The target is a C-type lectin domain-containing protein from Xenopus tropicalis.

Target sequence: MKSIKQDILQTIQKEIRQCDSGWKSFDGSCYYIVTTMKNWTEARGFCKSMNSDLVIIKSAREQKFLESLTDKSYFWIGLKRDKDDKKVWRWVDGTLHNLSDGFWYEDEPNNKYGTEDCVLLWKEEKWNDDDCIDQYKAICEK

Starting minibinder: MEAKFRELDDLRDGLRELLREGVFDDSERGILRRVIARIDAFRDAVAAGTAGSEDEVRDQLEYAVVGAAFWLRKFRRRLALARQ

Predicted complex (target, then binder):
């Protein structure tokens, strides 16, 4: 029979035991680098199969950490243009993105011709938009 | 490393060709010019010996090729869509 102290210790050990193998810990979240090339929807599905979703970037600290995990390529993140209002961008959790809060490359977002428009992270250019059908690596967060 | 420089130069040539297309707006042309200028600046620094160590140049070159290829592909697709 577990005591209240034992329950608290198990909770604490769970918190500090961190992320599953292959995941990187930062600031209470776990991150996984998907190294295979996928379109945005496939990447999101892969993240979901691991009880996660595409990364939501909420701070400069988080952005800088993620840059340190990436190689010399572009990575899908959990942000896309709203299908109903092309001026609106939404994170995978449904929250609105204010363009002034992002780490957008100069003059981004700028993709005007795709049917869907999704967001990439690149260490040298921060955020770029591109057609969601294109294949890139990705970052999951849980 | 010489093959990667040639690849970068070829990509830059492709980006320069895109600038001559009449379908892009001022913002799009601005991006193309900045990408080209970034490649030009890197090449100039290499030629001047101011781009850093051989390892630093190799690293910068790899980044430059990936970025140039991204923009060339993206704008070629825009060009193809604009011509439909």
């Amino acid at each position: 029979m577990k005591s209240i102290k034992q329950d608290i210790l198990q909770t604490i050990q769970k918190e500090i035991r961190q992320c599953d193998s292959g995941w990187k810990s930062f600031d209470g979240s776990c991150y996984y680098i998907v190294t295979t090339m996928k379109n945005w929807t496939e990447a999101r599905g892969f993240c979901k199969s691991m009880n996660s979703d595409l990364v939501i970037i909420k701070s400069a600290r988080e952005q800088k950490f993620l840059e340190s995990l990436t190689d010399k390529s572009y990575f899908w993140i959990g942000l896309k243009r709203d299908k109903d209002d092309k001026k609106v961008w939404r994170w995978v959790d449904g929250t609105l993105h204010n363009l002034s809060d992002g780490f957008w490359y100069e003059d981004e977002p700028n993709n005007k011709y795709g049917t869907e428009d999704c967001v990439l992270l690149w260490k040298e250019e921060k955020w770029n938009d591109d057609d969601c059908i294109d294949q890139y690596k990705a970052i999951c967060e849980k | 490393m010489e093959a990667k420089f040639r690849e970068l130069d070829d990509l830059r040539d492709g980006l320069r060709e895109l600038l001559r297309e009449g379908v892009f707006d001022d913002s799009e042309r601005g991006i193309l010019r900045r990408v080209i200028a970034r490649i030009d600046a890197f090449r100039d620094a290499v030629a001047a010996g101011t781009a850093g160590s051989e390892d630093e140049v190799r690293d910068q070159l790899e980044y430059a090729v990936v970025g140039a290829a991204f923009w060339l592909r993206k704008f070629r697709r825009r060009l193809a869509l604009a011509r439909q």

None of these binders has been made or tested, and their structures and binding effects are all computed.

## Y63F

Tyr63, in the binder's third helix, packs against target Lys72, Trp122 and Glu124. When Y63F is introduced, predicted binding improves greatly, and this variant becomes the best design so far. Phe63 keeps those neighbors and adds target Asp71 and Lys123. The tyrosine hydroxyl had no evident hydrogen bond to the target, so removing it may let the ring settle more closely.

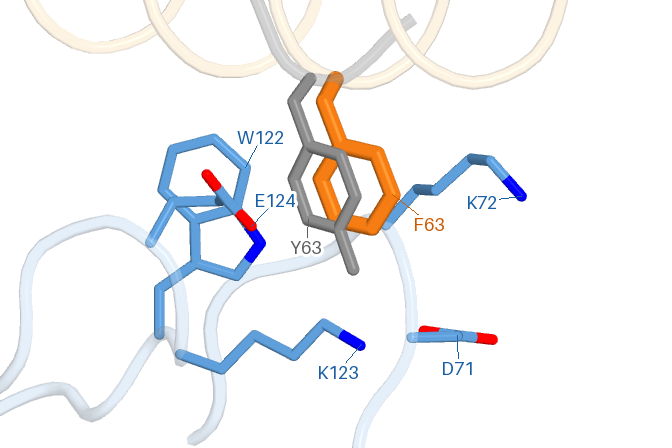
Y63F, with the old side chain gray, the new one orange, and target Asp71, Lys72, Trp122, Lys123 and Glu124 blue. Throughout, dashed lines are the polar contacts of just the one model drawn; the discussion ignores those that don't recur across predictions.

## S27E and R34D

In the binder's second helix, Ser27 touches target Asp107, while Arg34 forms salt bridges with Glu106 and Asp107. The prediction is that S27E with R34D weakens binding severely. Asp34 makes no lasting contact, and Glu27 brings negative charge near Asp107. Either substitution could be at fault, since both offer carboxylates to an acidic loop.

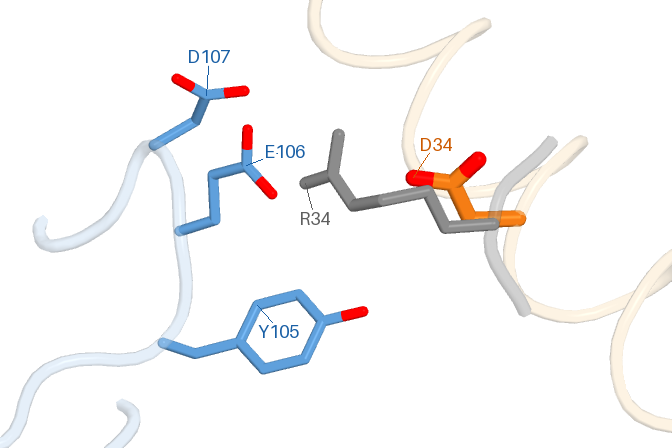
R34D beside target Tyr105, Glu106 and Asp107.

## D59Y and R78Y

Binder Asp59 pairs with target Lys72. Farther along the third helix, Arg78 pairs with target Glu108 and Glu116 and rests against Asn110 and Tyr113. Carrying D59Y and R78Y, the binder is predicted to be weaker than the best design so far. Tyr59 hydrogen-bonds to target Asp71 and Tyr78 to Glu116, but these neutral contacts may not repay the lost salt bridges.

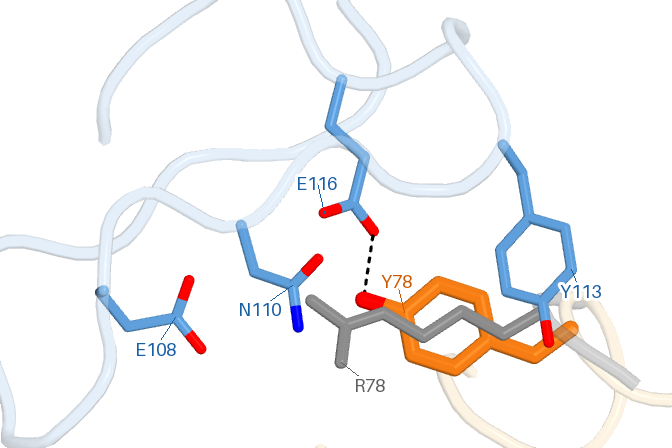
R78Y among target Glu108, Asn110, Tyr113 and Glu116.

## R78Y

Here R78Y alone replaces the binder arginine that pairs with target Glu108 and Glu116. In the computed evaluation, the substitution hurts binding. Tyr78 touches target Tyr113 and hydrogen-bonds to Glu116, but the charge pairing with Glu108 goes unreplaced, a plausible source of the loss.

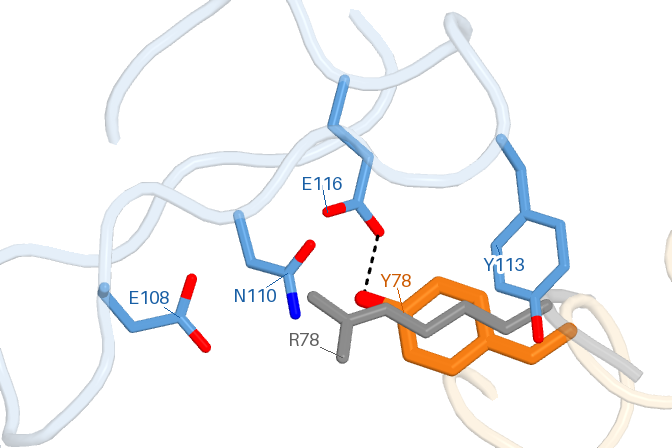
R78Y with target Glu108, Asn110, Tyr113 and Glu116.

## E28Q and I31R

In the second helix, binder Glu28 pairs with target Lys112 and hydrogen-bonds to Tyr113, while Ile31 lies against Tyr105, Asp107 and Glu108. When E28Q and I31R are introduced, predicted binding falls sharply. Gln28 only packs against Tyr113 and Arg31 only against Tyr105, and binder Arg34 lets go of target Glu106. The helix seems less well anchored, though the pair does not show which substitution is responsible.

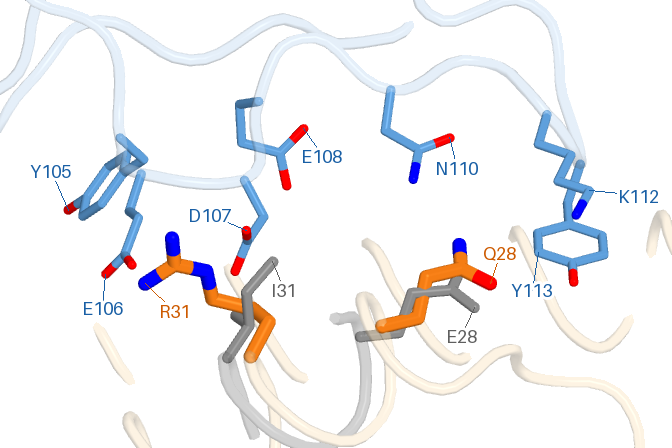
E28Q and I31R near target Tyr105, Asp107, Glu108, Lys112 and Tyr113.

## W71A and K74Y

Binder Trp71 lies against target Tyr105 and Asn128 and hydrogen-bonds to Glu125. One turn on, Lys74 pairs with target Glu116 and Asp129 and hydrogen-bonds to Asn128. The expectation is that W71A with K74Y weakens binding drastically. No reliable binding arrangement emerges, perhaps because a large ring and a well-matched charge disappear together.

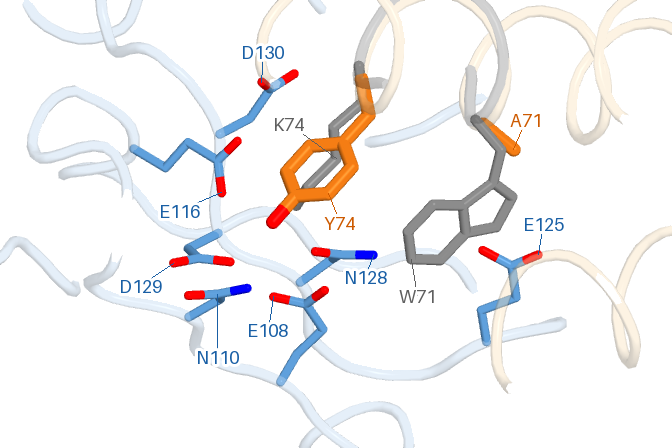
W71A and K74Y, overlaid on the earlier design's pose, near target Glu116, Glu125, Asn128 and Asp129.

## I31R

This variant makes I31R alone, replacing the binder isoleucine that contacts target Tyr105, Asp107 and Glu108. Carrying it, the binder is predicted to be much weaker than the best design so far. Arg31 keeps Tyr105 and hydrogen-bonds to the backbone of target Glu106, a bond that binder Arg34 loses. It apparently sacrifices packing without finding a salt bridge for its charge.

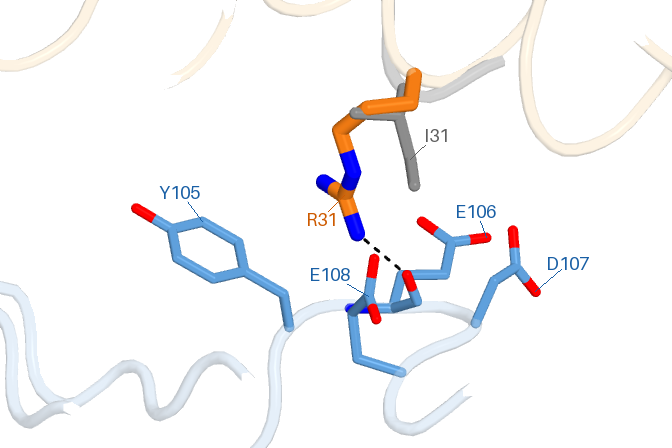
I31R beside target Tyr105, Glu106, Asp107 and Glu108.

## K74H and A82W

Binder Lys74 engages target Glu116, Asn128 and Asp129, whereas Ala82, near the end of the helix, has no stable contact. Evaluated computationally, K74H with A82W hurts binding badly. The variant cannot be placed on the target with confidence. Histidine, shorter and mostly neutral, is probably a poor stand-in for lysine, although the added tryptophan may also interfere.

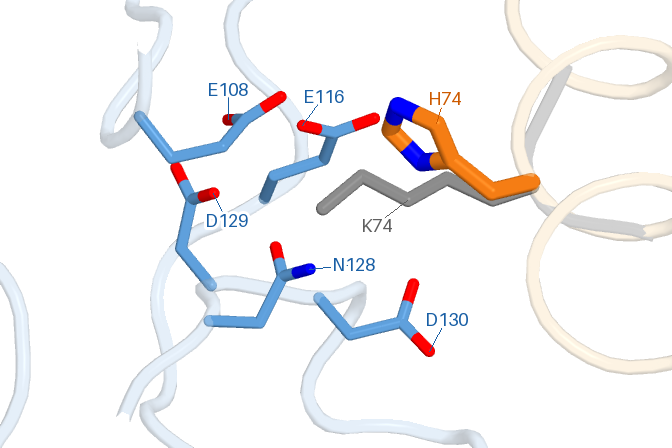
K74H, overlaid on the earlier design's pose, near target Glu108, Glu116, Asn128 and Asp129.

## D25F

Asp25, in the loop before the binder's second helix, forms a salt bridge with target Lys112. When D25F is introduced, modelled binding is greatly weakened. Phe25 still touches the lysine but cannot complement its charge. Binder Ile31 and Arg34 also lose contacts, suggesting that the aspartate helps position the helix.

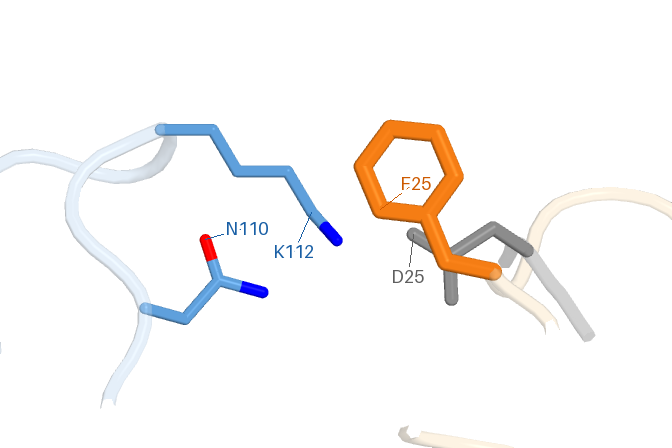
D25F near target Asn110 and Lys112.

## F70Y

Binder Phe70, in the third helix, sits among target Tyr74, Leu120, Asn128, Asp130 and Tyr136. The prediction is that F70Y weakens binding markedly. Tyr70 has the same neighbors, so the contacts do not explain the loss. One possibility is the cost of burying a hydroxyl without a partner.

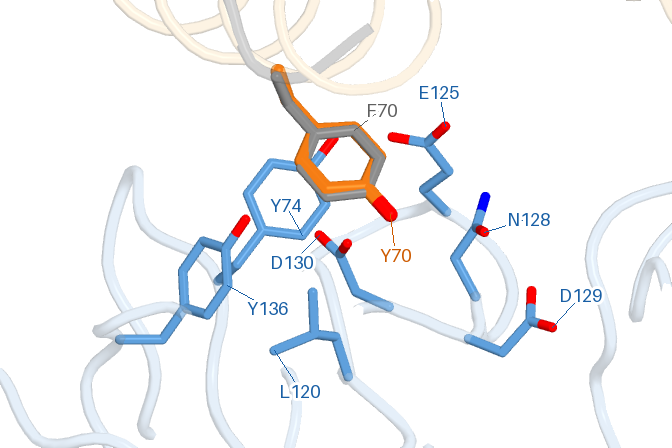
F70Y among target Tyr74, Leu120, Asn128, Asp130 and Tyr136.

## R73K and R77Y

Binder Arg73 pairs with target Asp134, and Arg77, a turn later, with Asp131 and Asp134. Carrying R73K and R77Y, the binder is expected to be far weaker than the best design so far. Its position on the target becomes uncertain. Lysine lacks arginine's broad hydrogen-bonding group and tyrosine lacks its charge, so either could loosen the hold on these aspartates.

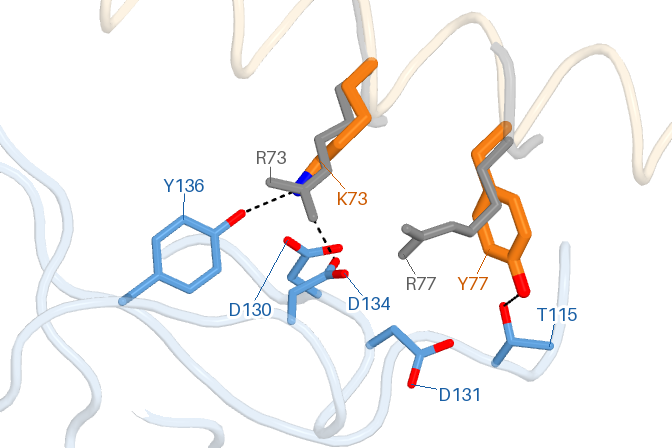
R73K and R77Y near target Asp130, Asp131, Asp134 and Tyr136.

## I31R and R78Y

This variant combines I31R and R78Y. Binder Ile31 and Arg78 lie on different helices, yet both contact target Glu108, the first by packing and the second through a salt bridge. In the computed evaluation the pair helps binding, and it joins Y63F in the best design so far.

Arg31 now pairs with Glu108, while Tyr78 rests against target Asn110 and Tyr113. Binder Arg77 also gains target Thr115 and Asp117. Each substitution was unfavorable alone, which suggests an exchange of roles: removing Arg78 frees Glu108, and Arg31 supplies the missing charge.

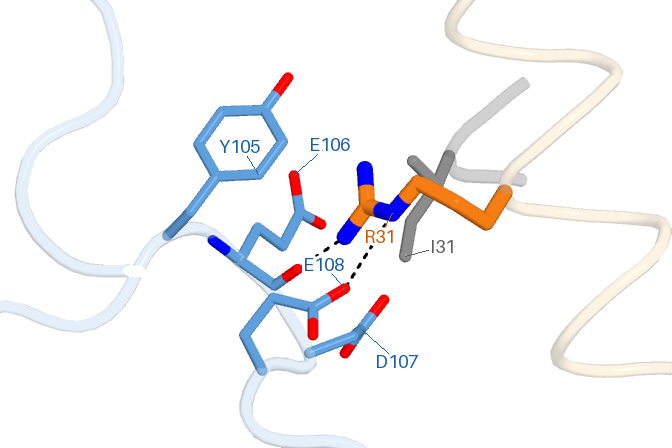
I31R with target Tyr105, Glu106, Asp107 and Glu108.

## D59Y and F63Q

Binder Asp59 pairs with target Lys72, and Phe63 packs against Lys72, Trp122, Lys123 and Glu124. When D59Y and F63Q are introduced, predicted binding is essentially unchanged, and neither is carried forward. Tyr59 hydrogen-bonds to target Asp71 and Lys123, and Gln63 to Asp71, Glu124 and the Lys72 backbone. This polar network may offset the lost salt bridge and phenyl ring.

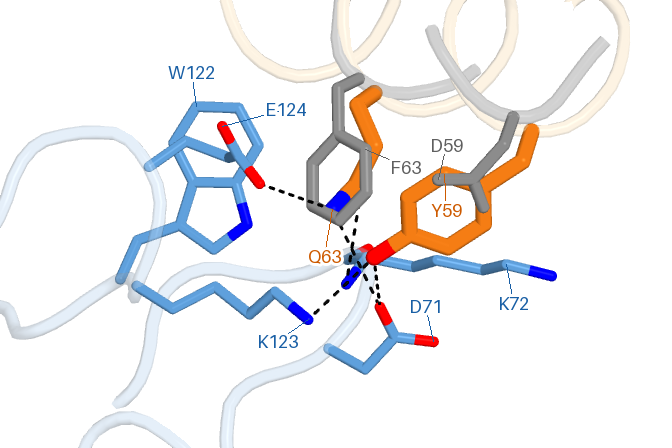
D59Y and F63Q among target Asp71, Lys72, Trp122, Lys123 and Glu124.

## L81A

Leu81, near the binder's C-terminus, packs against target Tyr113 and Thr115. The expectation is that L81A weakens binding substantially. Ala81 reaches only Tyr113, and binder Glu28, Phe70 and Trp71 also lose contacts. Leucine's bulk probably steadies this end of the helix.

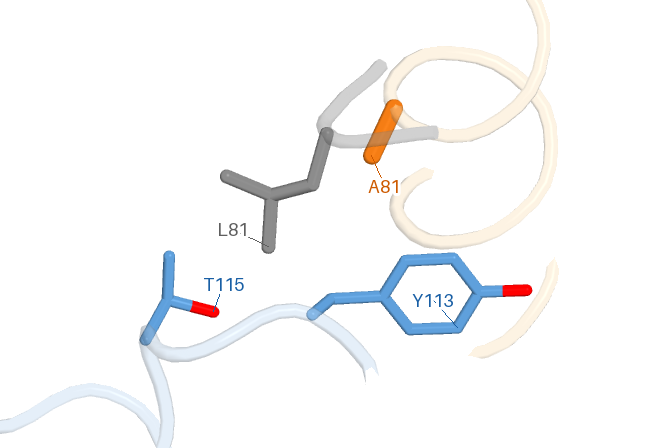
L81A beside target Tyr113 and Thr115.

## E62Y and R77H

Binder Glu62 pairs with target Lys72, while Arg77 pairs with Asp117 and Asp131 and hydrogen-bonds to Thr115. Carrying E62Y and R77H, the binder is predicted to be much weaker than the best design so far. No dependable model of the complex results. Removing complementary charges at widely separated sites is a likely cause, though their shares are unknown.

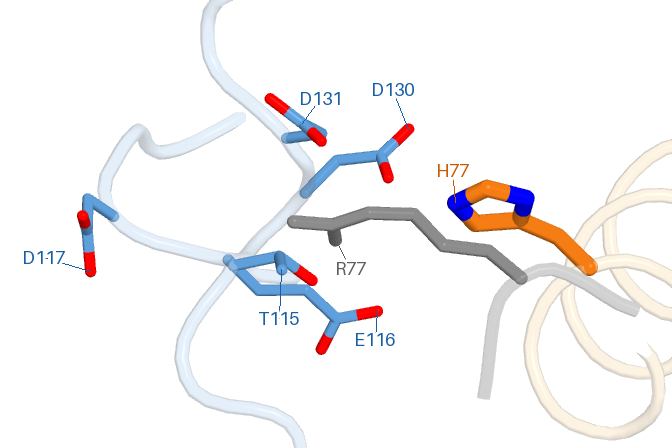
R77H near target Thr115, Asp117 and Asp131.

## E28S and Y78Q

Binder Glu28 pairs with target Lys112 and hydrogen-bonds to Asn110 and Tyr113, against which Tyr78 also packs. Evaluated computationally, E28S with Y78Q hurts binding considerably. Ser28 only grazes Lys112, Gln78 retains just Tyr113, and binder Arg77 loses target Thr115 and Asp117. The smaller side chains seem to release this target loop from both sides.

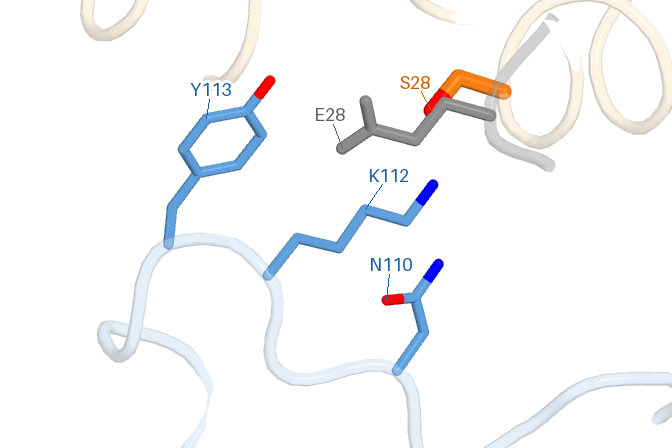
E28S near target Asn110, Lys112 and Tyr113.

## R38P and K74E

Arg38, in the binder's second helix, pairs with target Glu125, and binder Lys74 pairs with Glu108 and Asp129. When R38P and K74E are introduced, predicted binding deteriorates severely. The variant finds no convincing placement. Proline may distort the helix, while glutamate would face like charges, and either could account for the result.

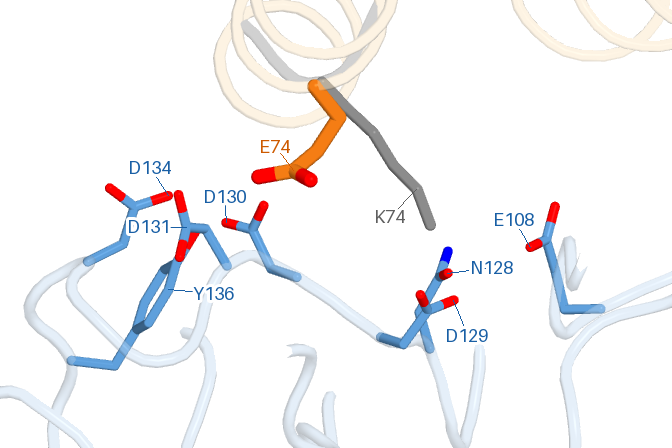
K74E, overlaid on the earlier design's pose, near target Glu108, Asn128, Asp129 and Asp130.

## What the target favors

The best design overall carries I31R, Y63F and R78Y and is predicted to bind far better than the starting minibinder.

Final sequence: MEAKFRELDDLRDGLRELLREGVFDDSERGRLRRVIARIDAFRDAVAAGTAGSEDEVRDQLEFAVVGAAFWLRKFRRYLALARQ

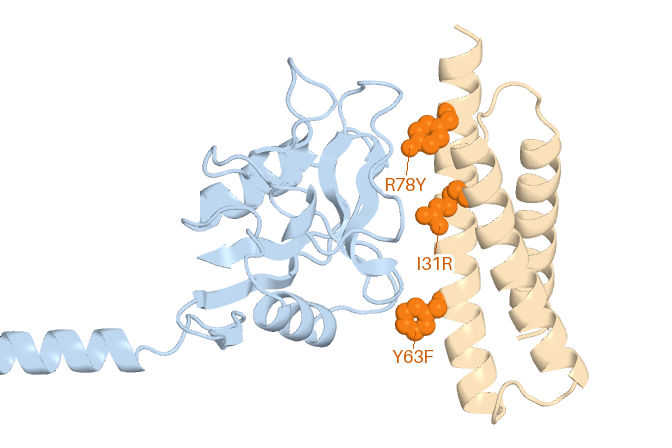
The final complex, with the target pale blue, the binder pale orange and the substituted side chains as orange spheres.

The predictions favor a nonpolar center on the binder's third helix, with Phe70 against target Tyr74 and Leu120, Val66 against Trp122, and Trp71 against Tyr105. They prefer phenylalanine to tyrosine at binder positions 63 and 70, although Gln63 is tolerated together with Tyr59. Position 81 favors leucine's bulk against target Tyr113 and Thr115.

Around this center, they favor matched charges. Binder Arg34, Arg38, Arg73, Lys74 and Arg77 meet the target's many carboxylates, Asp25 and Glu28 meet target Lys112, and Asp59 and Glu62 meet target Lys72. Among these, only Asp25 was changed alone, so the case for the others rests on contacts and paired substitutions.

The predictions argue against placing acids opposite the target's acidic patches, replacing Lys74 or Arg77, shrinking Leu81 or putting proline within a helix. Binder positions 31 and 78 are best chosen together: Arg31 is favored alongside Tyr78, apparently because it can then take over the pairing with target Glu108.